Scientist: A lone tryptophan sits among the strand residues of this site on a putative two-component sensor histidine kinase from Streptomyces. The binder is an antibody Fv, numbered sequentially along each chain.

The target, possibly a single domain, is: MSASAPNVILRGGPTELADPHTRHVDDTESTLKLLIGNAYEHFEPTGQFVEHHGQHLRVFEWIRRTYVAE

The starting design is: VH: EVQLVQSGAEVKKPGESLKISCKGSGYTNTFIRIGWVRQMPGKGLEWMGDIFPSDSDITYSEKFKVQVTISADKSISTAYLQWSSLKASDTAMYYCARMARPSSPDDDDDNDYWGQGTLVTVSS VL: DIVMTQTPLSLSVTPGQPASISCRSSQSVEDSYGDNLLHWYLQKPGQSPQLLIYKTSNRASGVPDRFSGSGSGTDFTLKISRVEAEDVGVYYCSQDNYEPITFGQGTKVEIK

A model of the two together, with the target as the first chain:
Amino acid sequence: MSASAPNVILRGGPTELADPHTRHVDDTESTLKLLIGNAYEHFEPTGQFVEHHGQHLRVFEWIRRTYVAE
Amino acid sequence: EVQLVQSGAEVKKPGESLKISCKGSGYTNTFIRIGWVRQMPGKGLEWMGDIFPSDSDITYSEKFKVQVTISADKSISTAYLQWSSLKASDTAMYYCARMARPSSPDDDDDNDYWGQGTLVTVSS
Amino acid sequence: DIVMTQTPLSLSVTPGQPASISCRSSQSVEDSYGDNLLHWYLQKPGQSPQLLIYKTSNRASGVPDRFSGSGSGTDFTLKISRVEAEDVGVYYCSQDNYEPITFGQGTKVEIK
């Protein structure tokens, strides 16, 4: 299956998230946890939307990091 | 105007159950994580945990994880803190808070908001 | 858990004089972006806590510019350039880079 079009944009969080900070999620009203390196980056949806390259994206805000044990 | 309104003070005996509430209103944004903070008499603040009501994503402090239950009913914009069996050591002020972290100085809706507190007294 | 240690625990200040409160974390509270997730709250008598400073040095909306924050590593400071009567209460530092969110013990500021 081909990649779905982005529907969210991530704000805050680690700079190593590639530019653009957009992605597709199945539920734009649920929290998102991303494993990056040895940590989970936690994002949650907001009520804000932005237009980005002609796409209507829900803004997600970074809230915290949790570490995976080594 | 954003408000968090908590249920009233409670006087209970050891072993009794209790559920206190935190009702939010005035939001322009319905995606609000609600936290619970304990303040024992004459003591500082302790984070107990939080909930994202939209998907019921709950985080507990390990200290409180087995002592309380955090829940929410998003249809009435209300978060709850619940004990199945109170102890005298549960006597404290309990705050709910919307702990928004401003992503920039221009984001007026991401201010920090606290309820008025619910005093819980547990004594025989 | 990250222990946040405040000094002093109590402070009596003549009106119009400066005040300074120190907060030390038991380990770094720096996130991967280089931000120190160290925040300051004020709890005025009989009131709920309110955010003053977030991410070390940023004033929350409505906070007077006589409040300033600084620090790096594990050592952080809140300064009040001229203490006013409305500034009395208990000041708490906190971190939220790690679960659980933790607070300092509080610093009670009084007018003498």

Colleague: Every structure and binding outcome here is computed rather than measured. Each mutant is compared with the working design, meaning the best so far.

Scientist: What happens with VH S103D, in CDR-H3?

Colleague: Predicted affinity is essentially unchanged, so serine stays. Its hydrogen bond to target E61 gives way to a glancing contact. Elsewhere, VH P105 settles against target Q48, while VL E99 loses its salt bridge to target R64. These changes may offset one another.

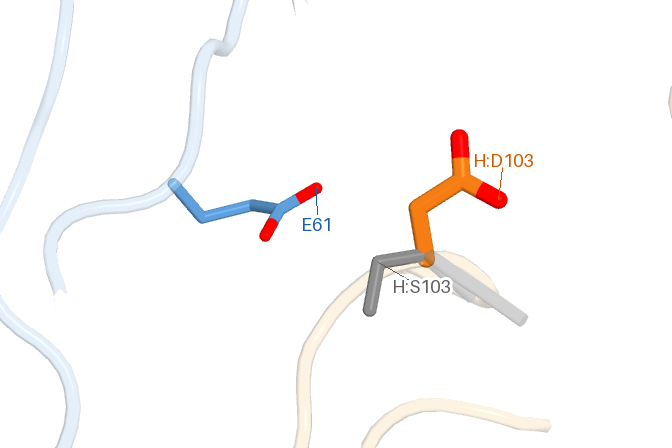
VH S103D is shown beside target E61, with the old side chain gray, the new one orange and the target blue. Only one of the repeated predictions is pictured each time, with dashes for its possible hydrogen bonds; the discussion ignores those that don't recur across predictions.

Scientist: And VH R33K, in CDR-H1?

Colleague: It is predicted to diminish binding. The arginine forms a salt bridge with target E44, despite the like charge of target R64 nearby. The mutant has no reliable pose, but since lysine keeps the charge, arginine's reach or forked hydrogen-bonding group probably matters.

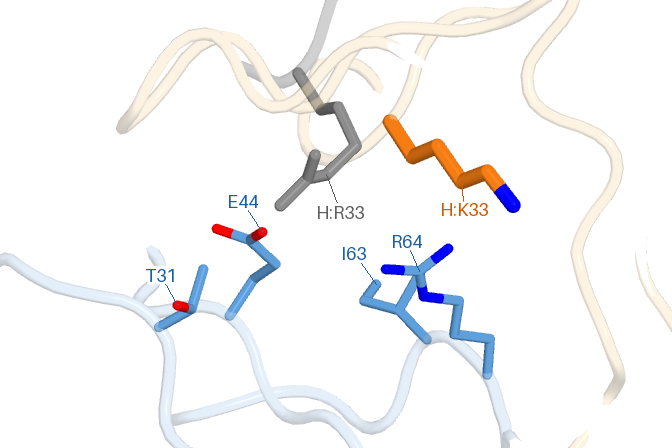
VH R33K is shown with target T31, E44, I63 and R64.

Scientist: What about VH R33T?

Colleague: It comes out behind in the prediction, so arginine stays. The model cannot place this mutant with confidence. Short, neutral threonine would ease repulsion from target R64, but losing the bridge to target E44 presumably costs more.

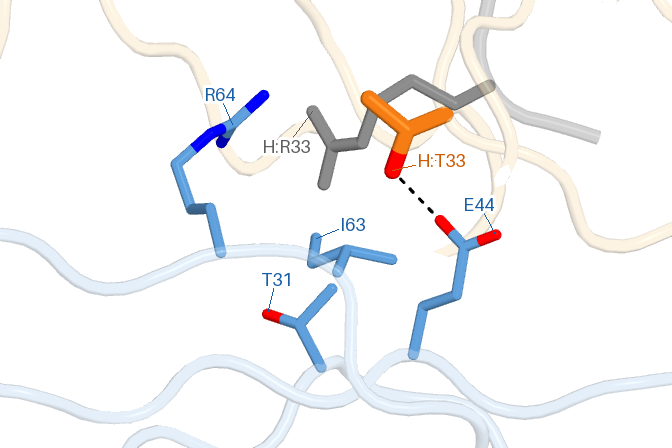
VH R33T appears alongside target T31, E44, I63 and R64.

Scientist: How does VH D55T in CDR-H2 fare with VL Y33H in CDR-L1?

Colleague: Predicted affinity decreases, and neither is kept. VH D55 rests against target S30 and T31, hydrogen bonding to the latter's backbone and side chain. VL Y33 covers target G12 and G13 and hydrogen bonds to the G13 backbone. Branched threonine and smaller histidine might disturb these fits, but the pose is uncertain and their effects cannot be separated.

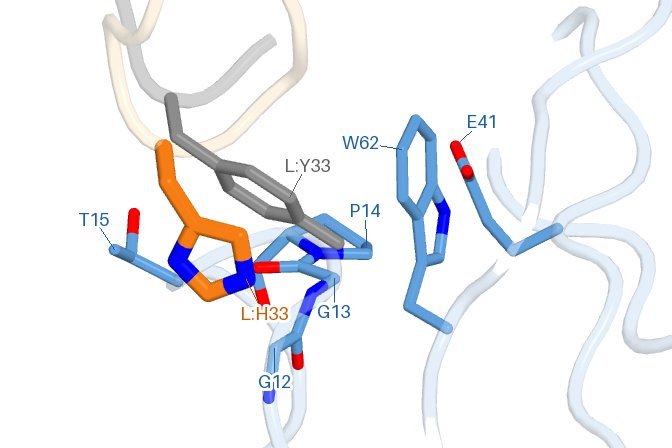
VL Y33H is laid onto the earlier design's pose near target G12, G13, P14 and W62.

Scientist: Suppose we combine VH F31I, VH D57L and VL N97Q?

Colleague: That mutant is expected to be a weaker binder and is set aside. In the working design, VH F31 lies against target E29, P45, T46, G47 and R58. VH D57 contacts target T31 and pairs with target K33, while VL N97 grazes target W62. No dependable pose emerges, so the lost ring and lost charge are only plausible causes.

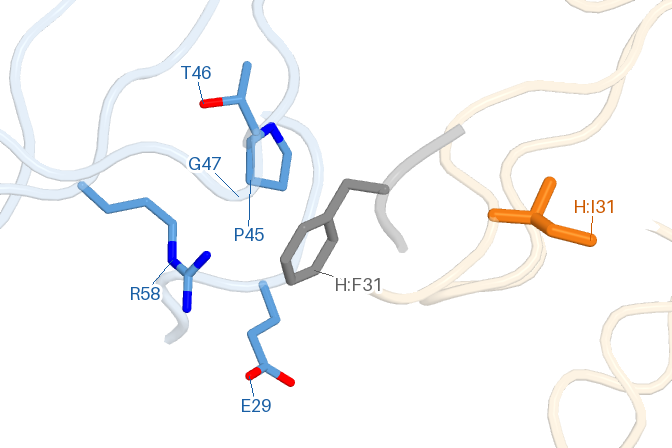
VH F31I is overlaid on the earlier pose among target E29, P45, T46, G47 and R58.

Scientist: What of VH R33H and D55N with VL S32L?

Colleague: Together they are expected to reduce affinity, so they are dropped. The VH mutations alter the partners of target E44 and T31, whereas VL S32, in CDR-L1, only brushes target P14. Mostly neutral histidine is probably a poor salt-bridge partner, though the pose is unresolved and any of the three could contribute.

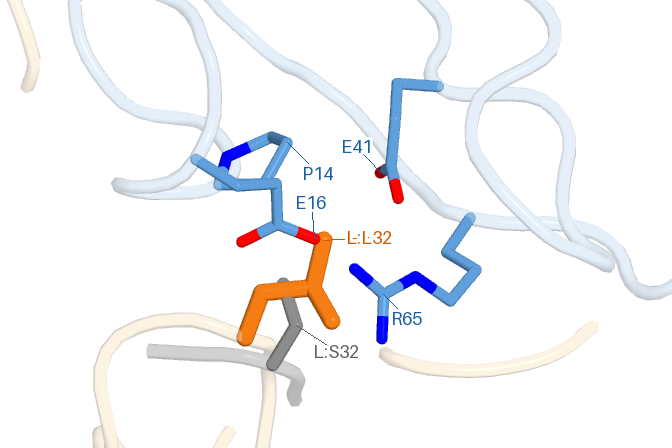
VL S32L is placed on the earlier pose beside target P14, E16, E41 and R65.

Scientist: And F31K, F52L and D55T, all in VH?

Colleague: They come out behind in the prediction, leaving the starting design in place. VH F52, in CDR-H2, lies over target T31, E44 and P45, sharing that proline with VH F31. Rings pack well against proline, so removing both may hurt, as may disturbing the hydrogen bonds of VH D55. There is no trustworthy pose to confirm this.

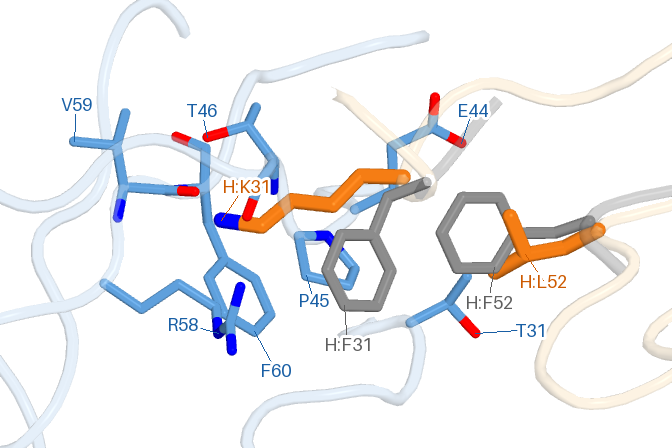
VH F31K and F52L are superimposed on the earlier pose near target T31, E44, P45, T46 and R58.

Scientist: What do VL N97F and Y98E do in CDR-L3?

Colleague: They are predicted to boost binding, and both enter the working design. Where asparagine only grazes target W62, VL F97 packs against it and target P14, and forms a backbone hydrogen bond with target R65. VL Y98 has no steady contact, but glutamate lies along target R65 and hydrogen bonds to target Y67. VL E99 trades its bridge to target R64 for a backbone bond to R65. Aromatic packing and backbone pairing along the strand could both help, and neither mutation can take sole credit.

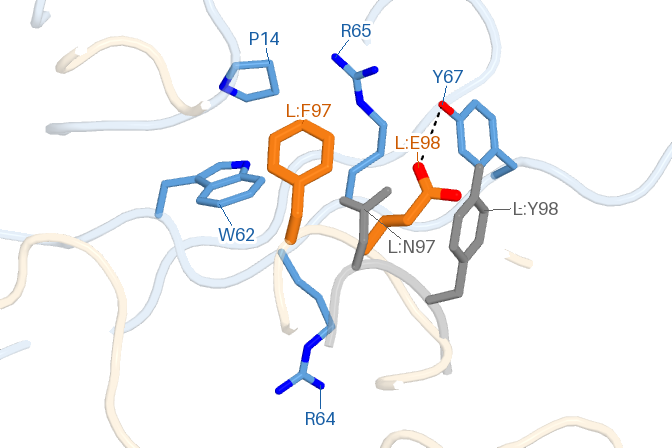
VL N97F and Y98E are shown with target P14, W62, R64, R65 and Y67.

Scientist: From there, what about VH P102L with VL F97R?

Colleague: Predicted affinity decreases sharply, and both are discarded. The mutant cannot be placed reliably. Arginine puts a charge where the phenyl ring meets target P14 and W62, which probably suits that nonpolar patch badly. VH P102 has no steady target contact here, but its rigidity may help shape CDR-H3.

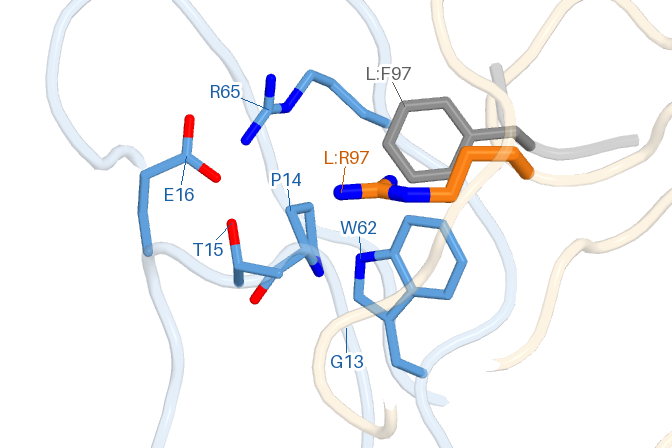
VL F97R is laid onto the earlier pose near target G13, P14, W62 and R65.

Scientist: How about VL D96T, in CDR-L3?

Colleague: It is expected to reduce affinity, so aspartate stays. Both residues skim target I63 and R64, and threonine also brushes target W62. These faint contacts do not explain the result.

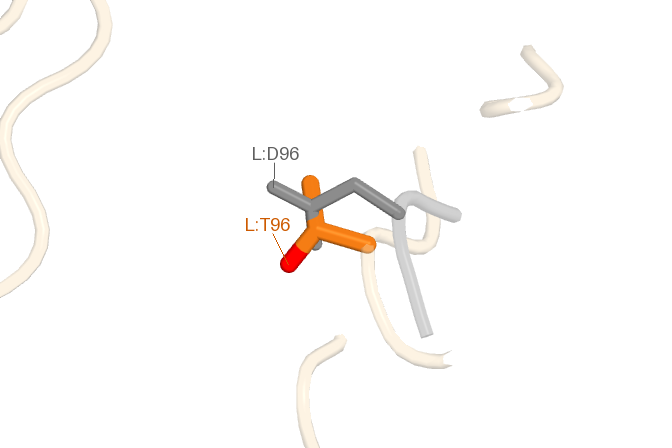
VL D96T is shown with no target residue close enough to draw.

Scientist: And VH S103T with VL Y33D and E99A?

Colleague: The prediction is about level, so the working design stands. VH position 103 loses its faint contact with target E61, and VL position 33 loosens against target G12. VL A99 gives up packing on target T66 but keeps the bond to target R65, which needs only backbone atoms. New packing of VL S32 on target P14 and VL F97 on target R65 may compensate.

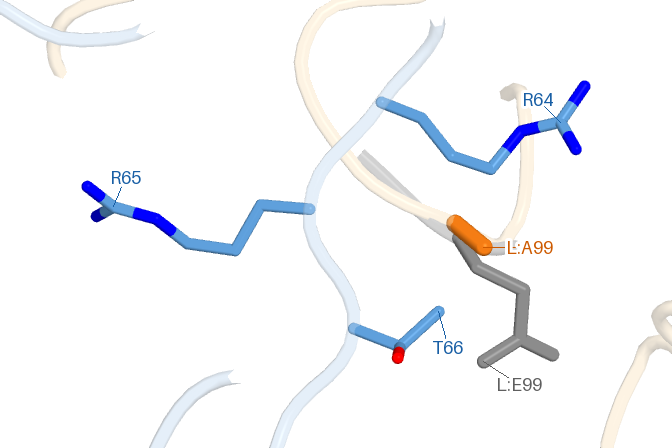
VL E99A is shown beside target R64, R65 and T66.

Scientist: What does VL E98S do alone?

Colleague: It is predicted to diminish binding, and glutamate is retained. The packing on target R65 and hydrogen bond to target Y67 fade to marginal contacts, although VH R33 gains packing on target E44. Serine is probably too short, and it lacks a charge to complement the target's arginine.

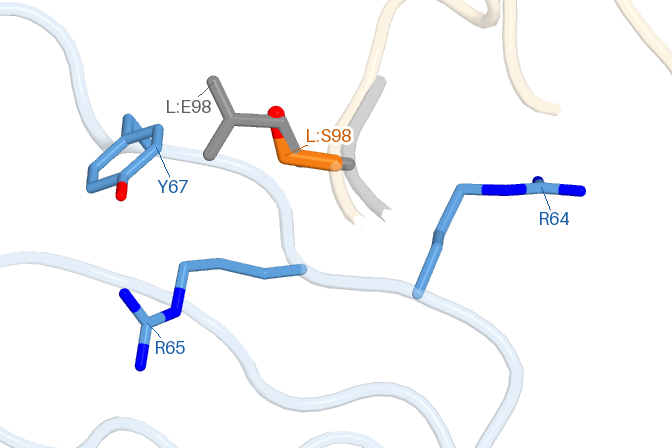
VL E98S appears with target R64, R65 and Y67.

Scientist: What about VL D31L, in CDR-L1?

Colleague: Predicted affinity increases, and leucine is carried forward. Aspartate hardly meets target G13, P14 and T15, whereas leucine nestles against target G13, P14 and W62. That surface seems to prefer a hydrocarbon to a charge that is costly to bury. VL F97 shifts its packing from target P14 to R65, VL Y33 no longer packs against target G12, and VH N29 gains a hydrogen bond to the backbone of target G47.

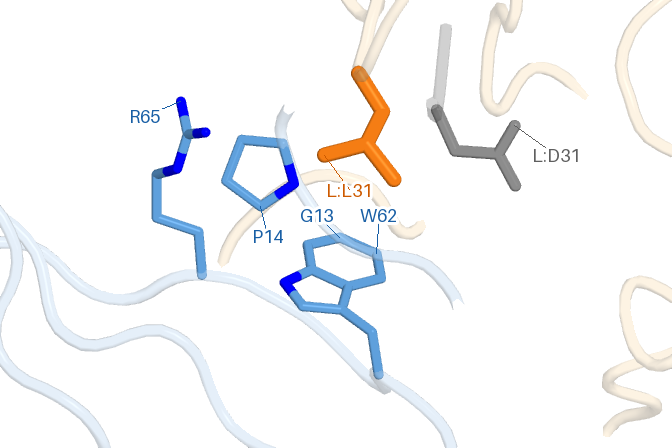
VL D31L is shown among target G13, P14, W62 and R65.

Scientist: How do VH I32Y and S103N fare with VL E99A?

Colleague: This mutant comes out ahead in the prediction and becomes the working design. Neither residue at VH position 32, in CDR-H1, makes steady target contact. VH N103 grazes target E61, as serine does, and also G12. In the preceding design, VL E99 packs against target R64 and T66 and again bridges to R64, but alanine keeps just the backbone bond to target R65.

Meanwhile VH T59 gains a hydrogen bond to target R64, VH R101 packs against target E61, and VH P102 against target W62, while VH N29 loses its bond to target G47. The gain may come from loops settling differently, and it cannot be assigned to one mutation.

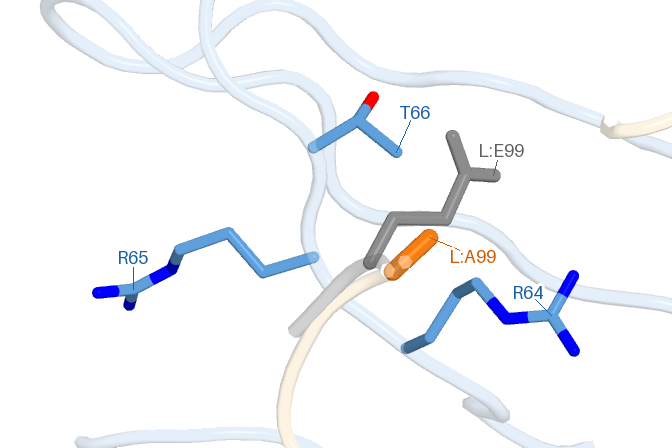
VL E99A is drawn with target R64, R65 and T66.

Scientist: And VL T56A, in CDR-L2?

Colleague: It is expected to be a weaker binder, so threonine stays. Neither residue holds a contact with the target, but VH R101 loses its packing on target I63. That suggests an indirect effect on CDR-H3.

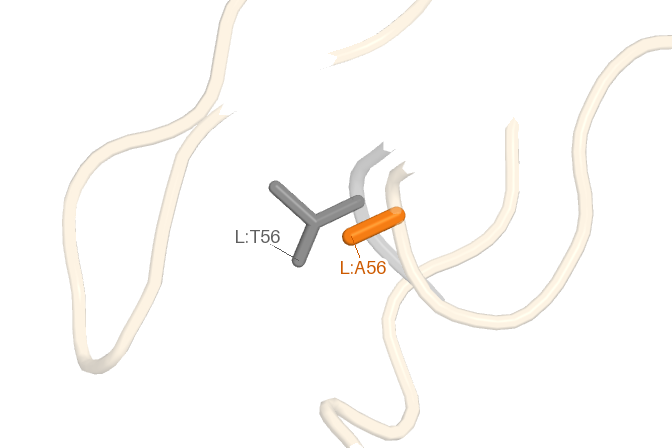
VL T56A is shown with no target residue near enough to draw.

Scientist: Which design is best overall?

Colleague: The one carrying VH I32Y and S103N with VL D31L, N97F, Y98E and E99A. It is expected to be a far stronger binder than the start, and its interface is modelled with confidence.

Its sequence is: VH: EVQLVQSGAEVKKPGESLKISCKGSGYTNTFYRIGWVRQMPGKGLEWMGDIFPSDSDITYSEKFKVQVTISADKSISTAYLQWSSLKASDTAMYYCARMARPNSPDDDDDNDYWGQGTLVTVSS VL: DIVMTQTPLSLSVTPGQPASISCRSSQSVELSYGDNLLHWYLQKPGQSPQLLIYKTSNRASGVPDRFSGSGSGTDFTLKISRVEAEDVGVYYCSQDFEAPITFGQGTKVEIK

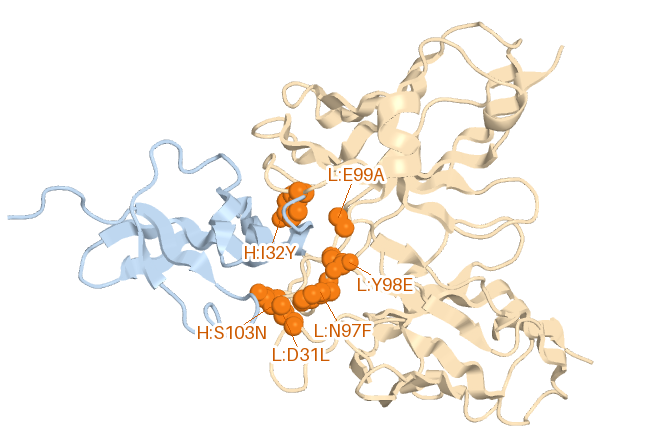
The whole final complex shows the target in pale blue and the binder in pale orange, with side chains that differ from the start as orange spheres.

Scientist: So what does this target want from a binder?

Colleague: The predictions favor nonpolar side chains around target W62 and P14, supplied by VL L31 and F97 with VL L37 and VH P102. They favor backbone pairing with target R65 through VL positions 97 and 99, where alanine suffices at 99, and glutamate over serine at VL 98 to reach target Y67.

In VH, they favor keeping R33 and R101 opposite target E44, D50 opposite target R64, and D57 opposite target K33. The rings of VH F31 and F52 around target P45, and the hydrogen bonds of VH D55 to target T31, also look worth preserving, though that evidence comes from combined mutations.

They argue against shortening VH R33, placing charge against the target's tryptophan and proline patch, and assuming that residues with little contact, such as VL T56 and D96, are free to change.